Researcher: The target is a DUF4019 domain-containing protein from Massilia: MTMRFAIAVLAASMLVASPARAERASAIHKSQEAAVAWLDLVDSGQYAESWDHAATSFQYAISKPRWSEKVRALRAPLGPVRARRLKWAKYTETLPDLPSGQYVVLEYETRFDNRVSATEKVTPVQDNNGVWKVSSYAID

The starting antibody Fv, numbered sequentially along each chain, is: VH: EVQLVQSGAEVKKPGESLRISCKGSGYSFTYLQISWVRQMPGKGLEWMGRIIAYASEINYSPSFQGHVTLSADKSISTAYLQWSSLKASDTAIYYCARFKTFMGYLFNSWGQGTLVTVSS VL: DIQMTQSPSSLSASVGDRVTITCRASQSIENYLNWYQQKPGKAPKLLIYAASKLASGVPSRFSGRLSGTDFTLTISSLQPEDFATYYCQQAYSSTRTFGQGTKVEIK

Modelled complex:
């Protein structure tokens, strides 16, 4: 009886995720949603629109026309996406050459018609309104 | 592609103020991120801090916090390094440098350096 | 602050030699490590970023590797223009740190 009450208190404490752990789990979930939505634009050739929906740091790093030209050159030879699998996700508050913030680095293994395996890295950041937007994309 | 041009050499006395500049060319005025690096005579490189103008973010090395001030004027693509009161130990070459990561590639540019001599 | 311990502080080598320079980080910095070359009176020049990626225009005789917190820069066959001072730099945190430098001199 006493042992069960002590276990119940410890279980309640153990069942209550820390605020930091809950924030990271929420960040990882929301960032995956943002990445999927953004990748849908890239996969469908809507490159200018993918720039419009990117984070401010992304937009400052490259102009819309240069982004559209660059990503088209990288993606068009690969053909359509056939499968994409999340390999890992990492929450971080700092990344090189970017402002401090809440970032999630997402790494995907992706199969295209013309490439059996590629590595895509997508990095959403949370803006001041709590909205997650892609700050970085790399492939291979 | 990006060039960083620094202001000319300075000869100062201890206690004087100084502001040196780093002007960028060959890039969009909307992106200004500059780091400052000190090299004392015969010594290695020391990272002093950086300014990310579009985010209003400044990060100082603990060794330079409170001793120098970083600022920028985005309208003229210029970053500044400033002392309110120079010391003889501030005698060094000061470099500005730009870092930009794009699609997994790092683009890096350095200014030519500004020699600051502080002596009585 | 993340400390970068670079060794050796200097070395003497001949043209054609294989040269290895090491840096150790005081904590994990993943692959956020750059290598620079500096010649007297000149600004530093980026050689390697992300521990192992060659910067644009850098000859393939330069290479970088990491193992845990240990990083190496290798010059496979030293050339006359490679006599310089080399620095590592961590780019992991918002406050960056250089190693102490390694001067590579003609033997």
């Amino acid at each position: 009886m006493t042992m069960r009450f002590a276990i119940a208190v410890l279980a309640a404490s153990m069942l209550v995720a820390s605020p930091a752990r809950a924030e990271r789990a929420s960040a990882i979930h929301k960032s995956q949603e943002a990445a999927v939505a953004w990748l849908d634009l890239v996969d469908s050739g809507q490159y200018a629109e993918s720039w419009d929906h990117a984070a401010t740091s992304f937009q400052y790093a490259i102009s819309k026309p240069r982004w559209s030209e660059k990503v088209r050159a990288l993606r068009a030879p690969l053909g359509p996406v056939r499968a994409r699998r999340l390999k890992w996700a990492k929450y971080t508050e700092t990344l090189p050459d970017l402002p401090s913030g809440q970032y999630v680095v997402l790494e995907y293994e992706t199969r295209f018609d013309n490439r059996v395996s590629a590595t895509e890295k997508v990095t959403p950041v949370q803006d001041n309104n709590g909205v997650w937007k892609v700050s970085s994309y790399a492939i291979d | 592609e990006v060039q960083l041009v620094q202001s000319g050499a300075e000869v100062k006395k201890p206690g004087e103020s100084l502001r040196i500049s780093c002007k960028g060319s060959g890039y969009s005025f909307t992106y200004l991120q500059i780091s400052w690096v000190r090299q004392m005579p015969g010594k290695g490189l020391e990272w002093m801090g950086r300014i990310i103008a579009y985010a209003s973010e400044i990060n100082y090395s603990p060794s330079f916090q409170g001793h120098v001030t970083l600022s920028a004027d985005k309208s003229i693509s210029t970053a500044y390094l400033q002392w309110s009161s120079l010391k003889a130990s501030d005698t060094a070459i000061y470099y500005c440098a730009r870092f930009k990561t794009f699609m997994g590639y790092l683009f890096n540019s350095w200014g030519q350096g500004t020699l600051v001599t502080v002596s009585s | 602050d993340i400390q970068m311990t670079q060794s050796p502080s200097s070395l003497s080598a001949s043209v054609g030699d294989r040269v290895t320079i090491t840096c150790r980080a005081s904590q994990s910095i993943e692959n956020y490590l750059n290598w620079y070359q500096q010649k007297p009176g000149k600004a530093p020049k980026l050689l390697i970023y992300a521990a192992s990626k060659l910067a644009s225009g850098v000859p393939s005789r330069f290479s970088g590797r990491l193992s845990g917190t240990d990083f190496t820069l290798t010059i496979s066959s030293l050339q006359p223009e490679d006599f310089a001072t080399y620095y590592c730099q961590q780019a992991y945190s918002s406050t960056r740190t250089f190693g102490q430098g390694t001067k590579v001199e003609i033997k």

Modeller: All the structures and binding outcomes here are computed, not measured.

Researcher: Does heavy-chain Y31L, with light-chain Y32F and R96L, make the binder less effective?

Modeller: Yes, far less by prediction, and no reliable pose emerges. The original tyrosines pack against target Tyr60 and Pro96, and light-chain Arg96 forms a salt bridge with target Asp97. Leucine cannot supply that charge, which may contribute.

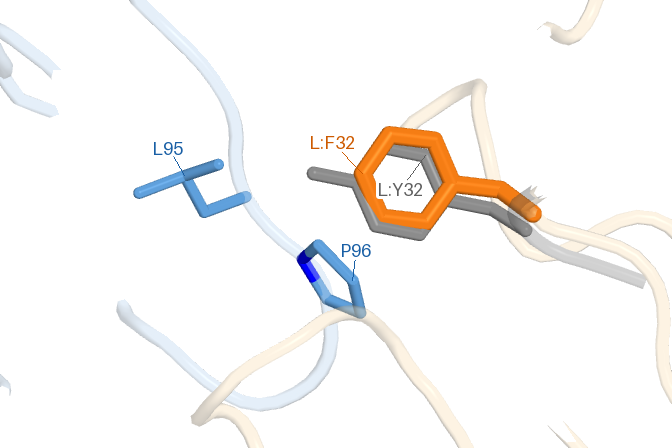
Light-chain Y32F overlaid on the baseline pose near Leu95 and Pro96, with the old side chain gray, the new orange and target residues blue. These views use one predicted model apiece and draw its polar contacts as dashes; a bond that most other predictions lack is treated as absent in the text.

Researcher: If we swap in heavy-chain F107E, does the hold change?

Modeller: It is predicted to improve, so this becomes the baseline. Neither side chain at this CDR-H3 position touches the target steadily here, leaving the gain unexplained.

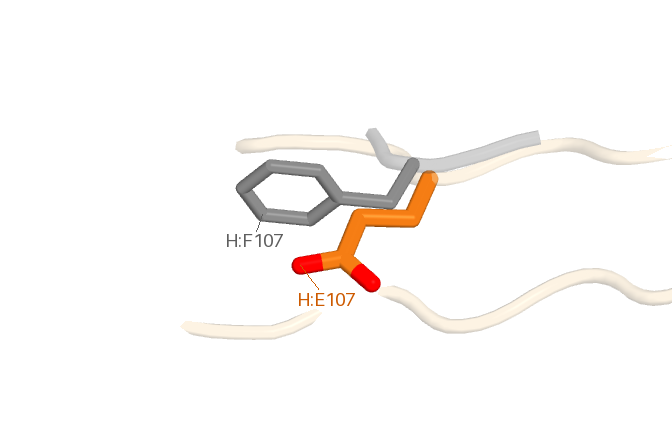
Heavy-chain F107E, with no target residue close enough to show.

Researcher: Should heavy-chain Y31G, Q33W and M103L bind worse than the baseline?

Modeller: Yes, worse in the model. Trp33 adds packing on target Leu98 and Pro99, but Gly31 gives up packing on target Tyr60 and Ala61. The pose shifts, and Leu103 loses methionine's fit against target Trp67 and Lys70.

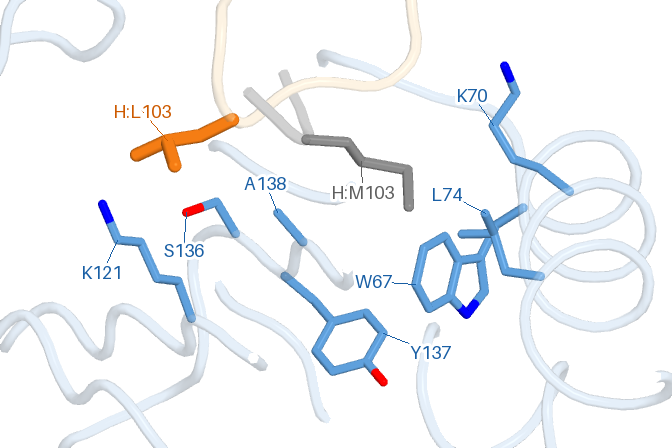
Heavy-chain M103L near target Trp67, Lys70 and Tyr137.

Researcher: Do heavy-chain Y31G, Q33W and F99S weaken the binder?

Modeller: No, predicted binding is about equal, and the baseline stays. Trp33 keeps glutamine's hydrogen bond to the target's Asp97 backbone and covers Leu98 and Pro99. That may offset the packing that Gly31 loses on target Tyr60, and Ser99 on target Asp97.

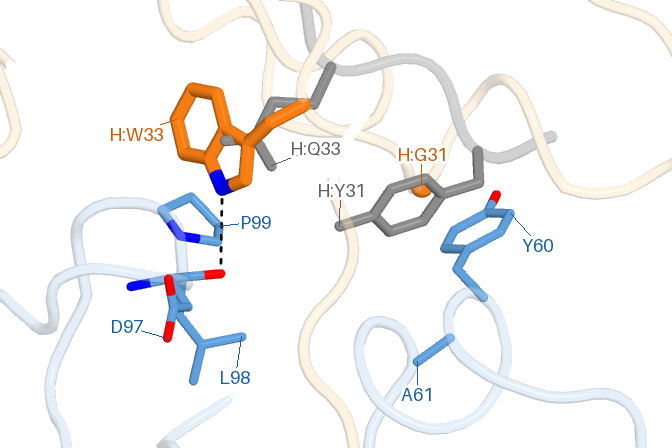
Heavy-chain Q33W and Y31G with target Tyr60, Ala61 and Asp97 to Pro99.

Researcher: Is the hold any different with heavy-chain R50D and F102R plus light-chain Y32I?

Modeller: It is predicted to be far weaker, with no dependable pose. Arg50 hydrogen-bonds to the target's Leu98 backbone, which aspartate is ill suited to do. Arg102 puts charge where phenylalanine meets target Phe58, Ile62 and Trp67, and Ile32 removes the ring against target Pro96. Any of these could matter.

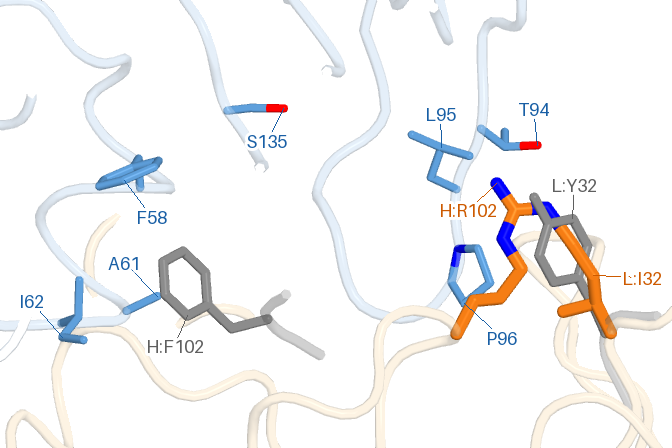
Heavy-chain F102R and light-chain Y32I overlaid on the baseline pose near target Phe58, Ile62 and Pro96.

Researcher: Would heavy-chain Y31G and Q33W with light-chain Y92L fall below the baseline?

Modeller: No, they should bind better, and all three carry forward. The pose shifts, Trp33 again covers target Leu98 and Pro99, and heavy-chain Arg50 bonds to the target's Pro96 backbone. Leu92 only grazes that proline, so the contacts hardly explain why this step beats the other Y31G and Q33W combinations.

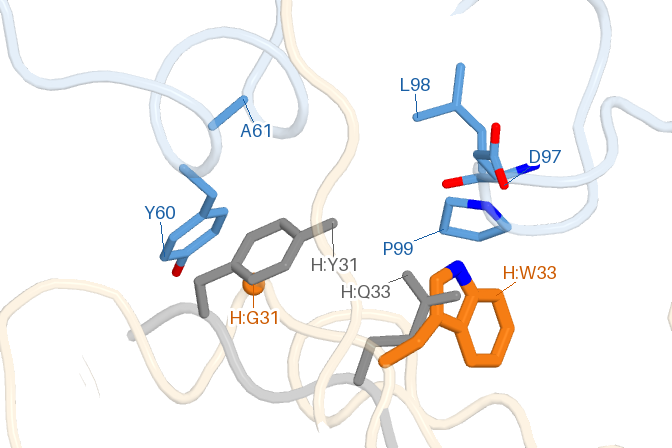
Heavy-chain Q33W and Y31G beside target Tyr60, Ala61 and Asp97 to Pro99.

Researcher: Do heavy-chain G31R, Y54F and E57Q make binding less effective?

Modeller: Yes, the predicted drop is large. Arg31 gains a hydrogen bond to target Tyr60, but Phe54 loses tyrosine's packing on target Ser57, Tyr60 and Pro99. Gln57 keeps only one of glutamate's bonds to target Ser100. These CDR-H2 losses may outweigh the gain.

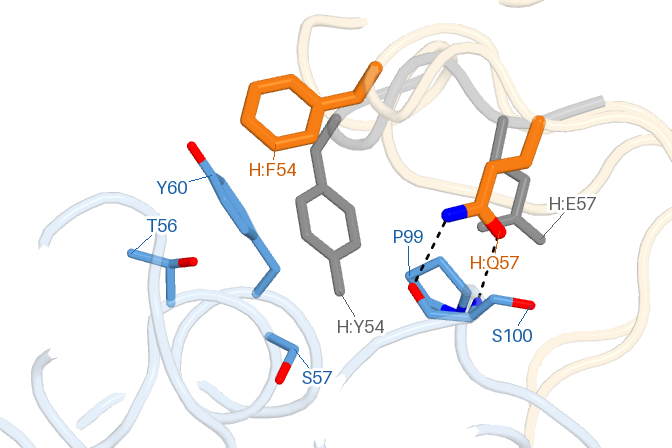
Heavy-chain E57Q and Y54F near target Ser57, Tyr60, Pro99 and Ser100.

Researcher: What happens to the hold with heavy-chain G31N, R50S and F102Y?

Modeller: It falls sharply in the prediction, and the pose is uncertain. Asn31 adds bulk near target Tyr60, Ser50 is probably too short to reach the target's Pro96 backbone, and Tyr102 brings a hydroxyl toward target Ile62 and Trp67. Their effects cannot be separated.

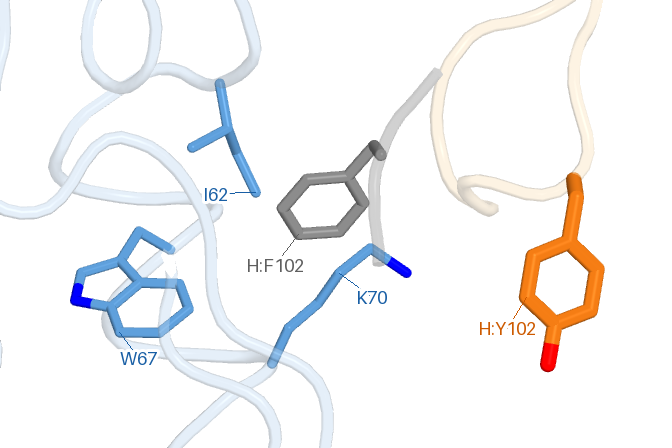
Heavy-chain F102Y overlaid on the baseline pose near target Ile62, Trp67 and Lys70.

Researcher: Should heavy-chain T30S, R50G and I52V bind worse than the baseline?

Modeller: Yes, far worse, as modelled. Ser30 still meets target Tyr60, but Gly50 loses the backbone bond and the shorter Val52 only brushes target Pro99. The pose moves, and heavy-chain Trp33 leaves target Leu98 and Pro99, suggesting that its neighbours help seat it.

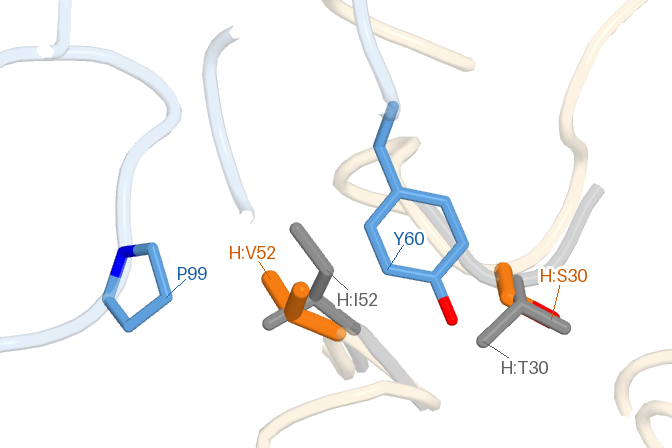
Heavy-chain T30S and I52V with target Tyr60 and Pro99.

Researcher: Does heavy-chain E107V reduce binding?

Modeller: Yes, predicted binding is weaker. In the current baseline, Glu107 forms a salt bridge with target Arg66, which valine cannot make. This lone mutation suggests that the negative charge helps, perhaps also by offsetting heavy-chain Lys100 near that arginine.

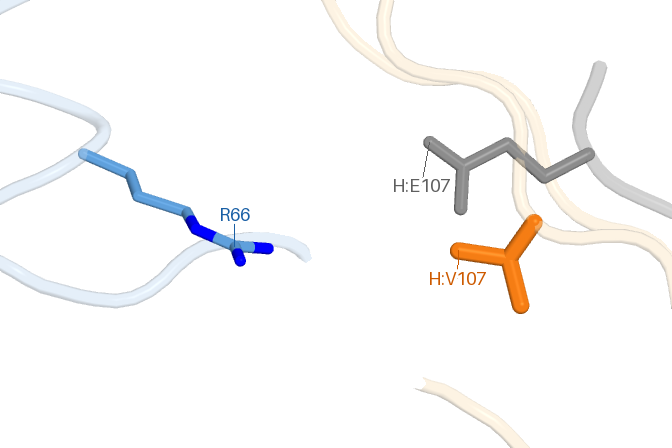
Heavy-chain E107V beside target Arg66.

Researcher: If we swap in heavy-chain I52A and T101M with light-chain R96T, does the hold change?

Modeller: Yes, it is expected to weaken greatly. Ala52 still touches target Pro99, but Met101 loses threonine's hydrogen bond to target Asp97, and Thr96 loses both the salt bridge there and a bond to the target's Pro96 backbone. Depriving Asp97 of two polar partners is a likely cost.

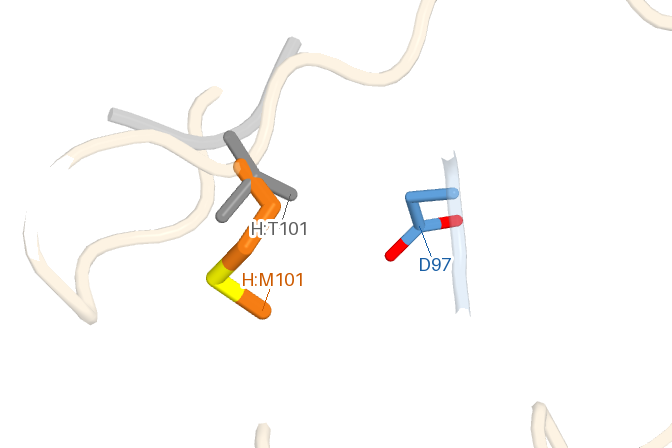
Heavy-chain T101M beside target Asp97.

Researcher: Would heavy-chain L32A and F102I with light-chain S94R do worse than the baseline?

Modeller: No, they are predicted to bind better and become the baseline. Arg94 reaches target Ser100 with a hydrogen bond where serine had no steady contact, a plausible source of the gain. Ile102 keeps target Ile62 but gives up Trp67, and heavy-chain position 32 makes no steady contact either way.

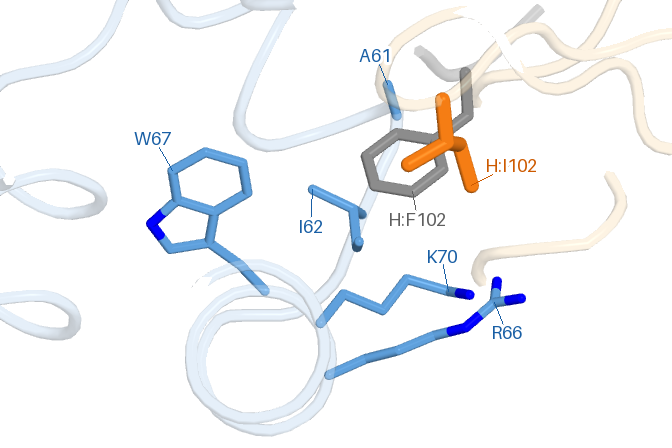
Heavy-chain F102I near target Ala61, Ile62 and Trp67.

Researcher: Do heavy-chain G31D, I102V and E107Q leave the binder less effective?

Modeller: Yes, much less in the model. Asp31 only skims target Tyr60, and Val102 trades target Ile62 for Ala61. Neutral Gln107 loses the salt bridge to target Arg66, echoing E107V.

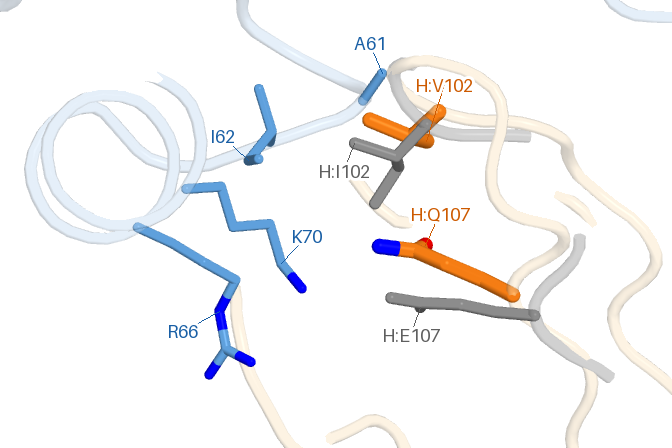
Heavy-chain I102V and E107Q near target Ala61, Ile62 and Arg66.

Researcher: Does the binder hold differently with heavy-chain Y27R, I52T and E57W?

Modeller: Its predicted hold is far poorer, with no trustworthy pose. Tyr27 lies against target Tyr60, Ile62 and Ser63, and Ile52 against target Pro99, so more polar replacements may fit badly. Bulky tryptophan is also unlikely to reproduce Glu57's bonds to target Ser100.

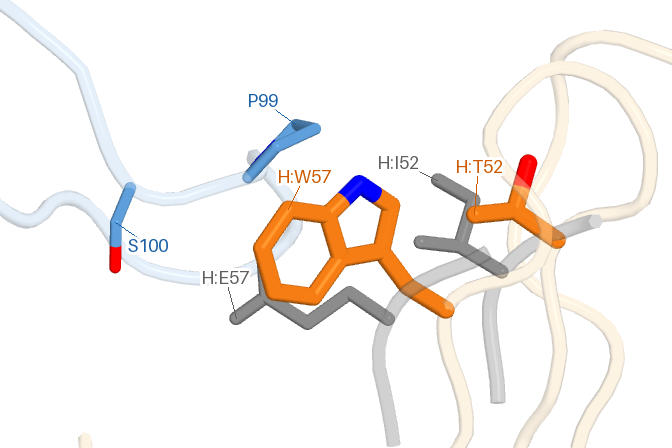
Heavy-chain E57W and I52T overlaid on the baseline pose near target Pro99 and Ser100.

Researcher: Should heavy-chain S28G, A55N and M103L bind worse than the baseline?

Modeller: No, the model favors them, and all three are kept. Leu103 retains methionine's contacts with target Trp67, Lys70 and Leu74 and adds Val71 and Tyr137. It fit poorly in an earlier step, so its value probably depends on its surroundings. Gly28 and Asn55 touch the target only lightly, while light-chain Lys53 gains a salt bridge to target Asp140.

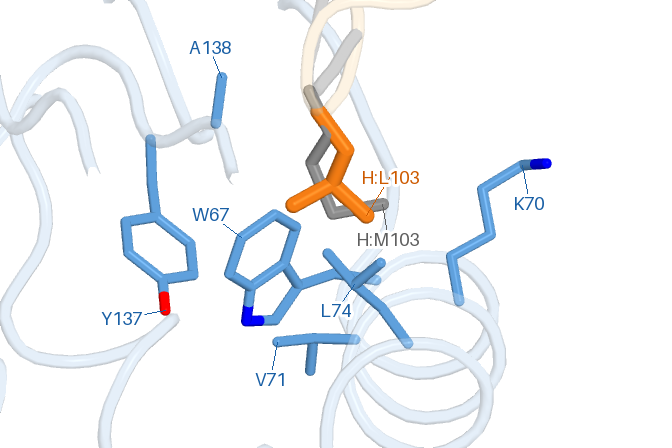
Heavy-chain M103L among target Trp67, Lys70, Val71, Leu74 and Tyr137.

Researcher: Do heavy-chain G31A, E57Y and G104F lessen binding?

Modeller: Yes, greatly by prediction, and no convincing pose is found. Gly31 now makes a backbone hydrogen bond with target Tyr60, and Gly104 sits near target Tyr137 and Ala138, so added bulk may crowd either spot. Tyr57 also replaces the glutamate that bonds to target Ser100.

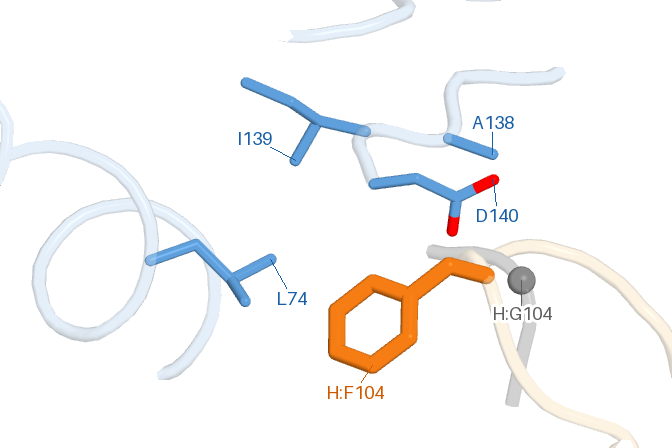
Heavy-chain G104F overlaid on the baseline pose near target Leu74, Ala138 and Asp140.

Researcher: And if we swap in heavy-chain G31S and Y54V with light-chain Y32S?

Modeller: The modelled hold weakens. Ser31 bonds to and packs against target Tyr60, but Val54 loses tyrosine's broad contact with target Thr56, Ser57, Tyr60 and Pro99, and Ser32 leaves target Pro96. Removing the two rings probably costs more than Ser31 adds.

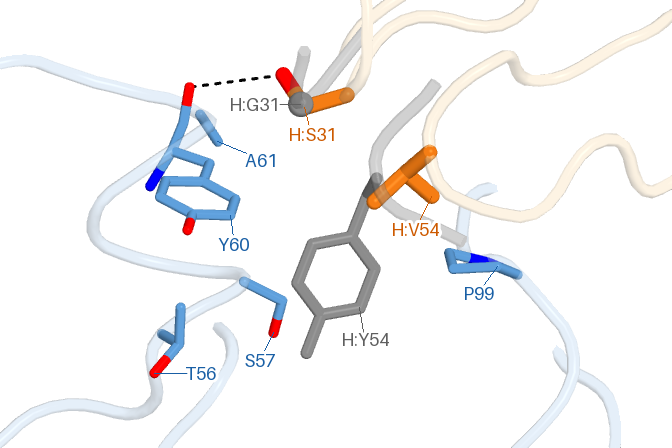
Heavy-chain Y54V and G31S near target Thr56, Ser57, Tyr60, Ala61 and Pro99.

Researcher: Which design is best overall?

Modeller: The baseline set by heavy-chain S28G, A55N and M103L, which has a confidently modelled interface and is predicted to bind far better than the start: VH: EVQLVQSGAEVKKPGESLRISCKGSGYGFTGAWISWVRQMPGKGLEWMGRIIAYNSEINYSPSFQGHVTLSADKSISTAYLQWSSLKASDTAIYYCARFKTILGYLENSWGQGTLVTVSS VL: DIQMTQSPSSLSASVGDRVTITCRASQSIENYLNWYQQKPGKAPKLLIYAASKLASGVPSRFSGRLSGTDFTLTISSLQPEDFATYYCQQALSRTRTFGQGTKVEIK

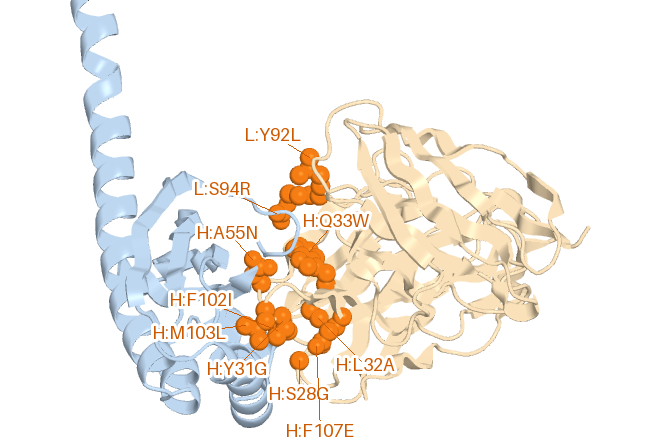
The final complex, with the target pale blue, the binder pale orange and side chains changed from the start as orange spheres.

Researcher: What does this target want from a binder?

Modeller: The predictions favor a polar and nonpolar grip on the target's loop from Pro96 to Ser100. Its Asp97 takes light-chain Arg96 and heavy-chain Thr101. Heavy-chain Arg50 and Glu57 and light-chain Arg94 supply hydrogen bonds along the loop, while heavy-chain Trp33 and Ile52 and light-chain Tyr32 cover its prolines.

Around target Tyr60, they favor heavy-chain Tyr27 and Tyr54 flanking a small Gly31. Hydrophobic heavy-chain Ile102 suits target Ile62, and Leu103 suits the patch around target Trp67 and Leu74. Heavy-chain Glu107 and light-chain Lys53 complement target Arg66 and Asp140.

They disfavor neutralizing heavy-chain Glu107, removing Asp97's partners, replacing heavy-chain Arg50, Tyr54 or Glu57, and enlarging heavy-chain Gly104. Only position 107 is changed alone, so the other preferences are inferred from combined mutations.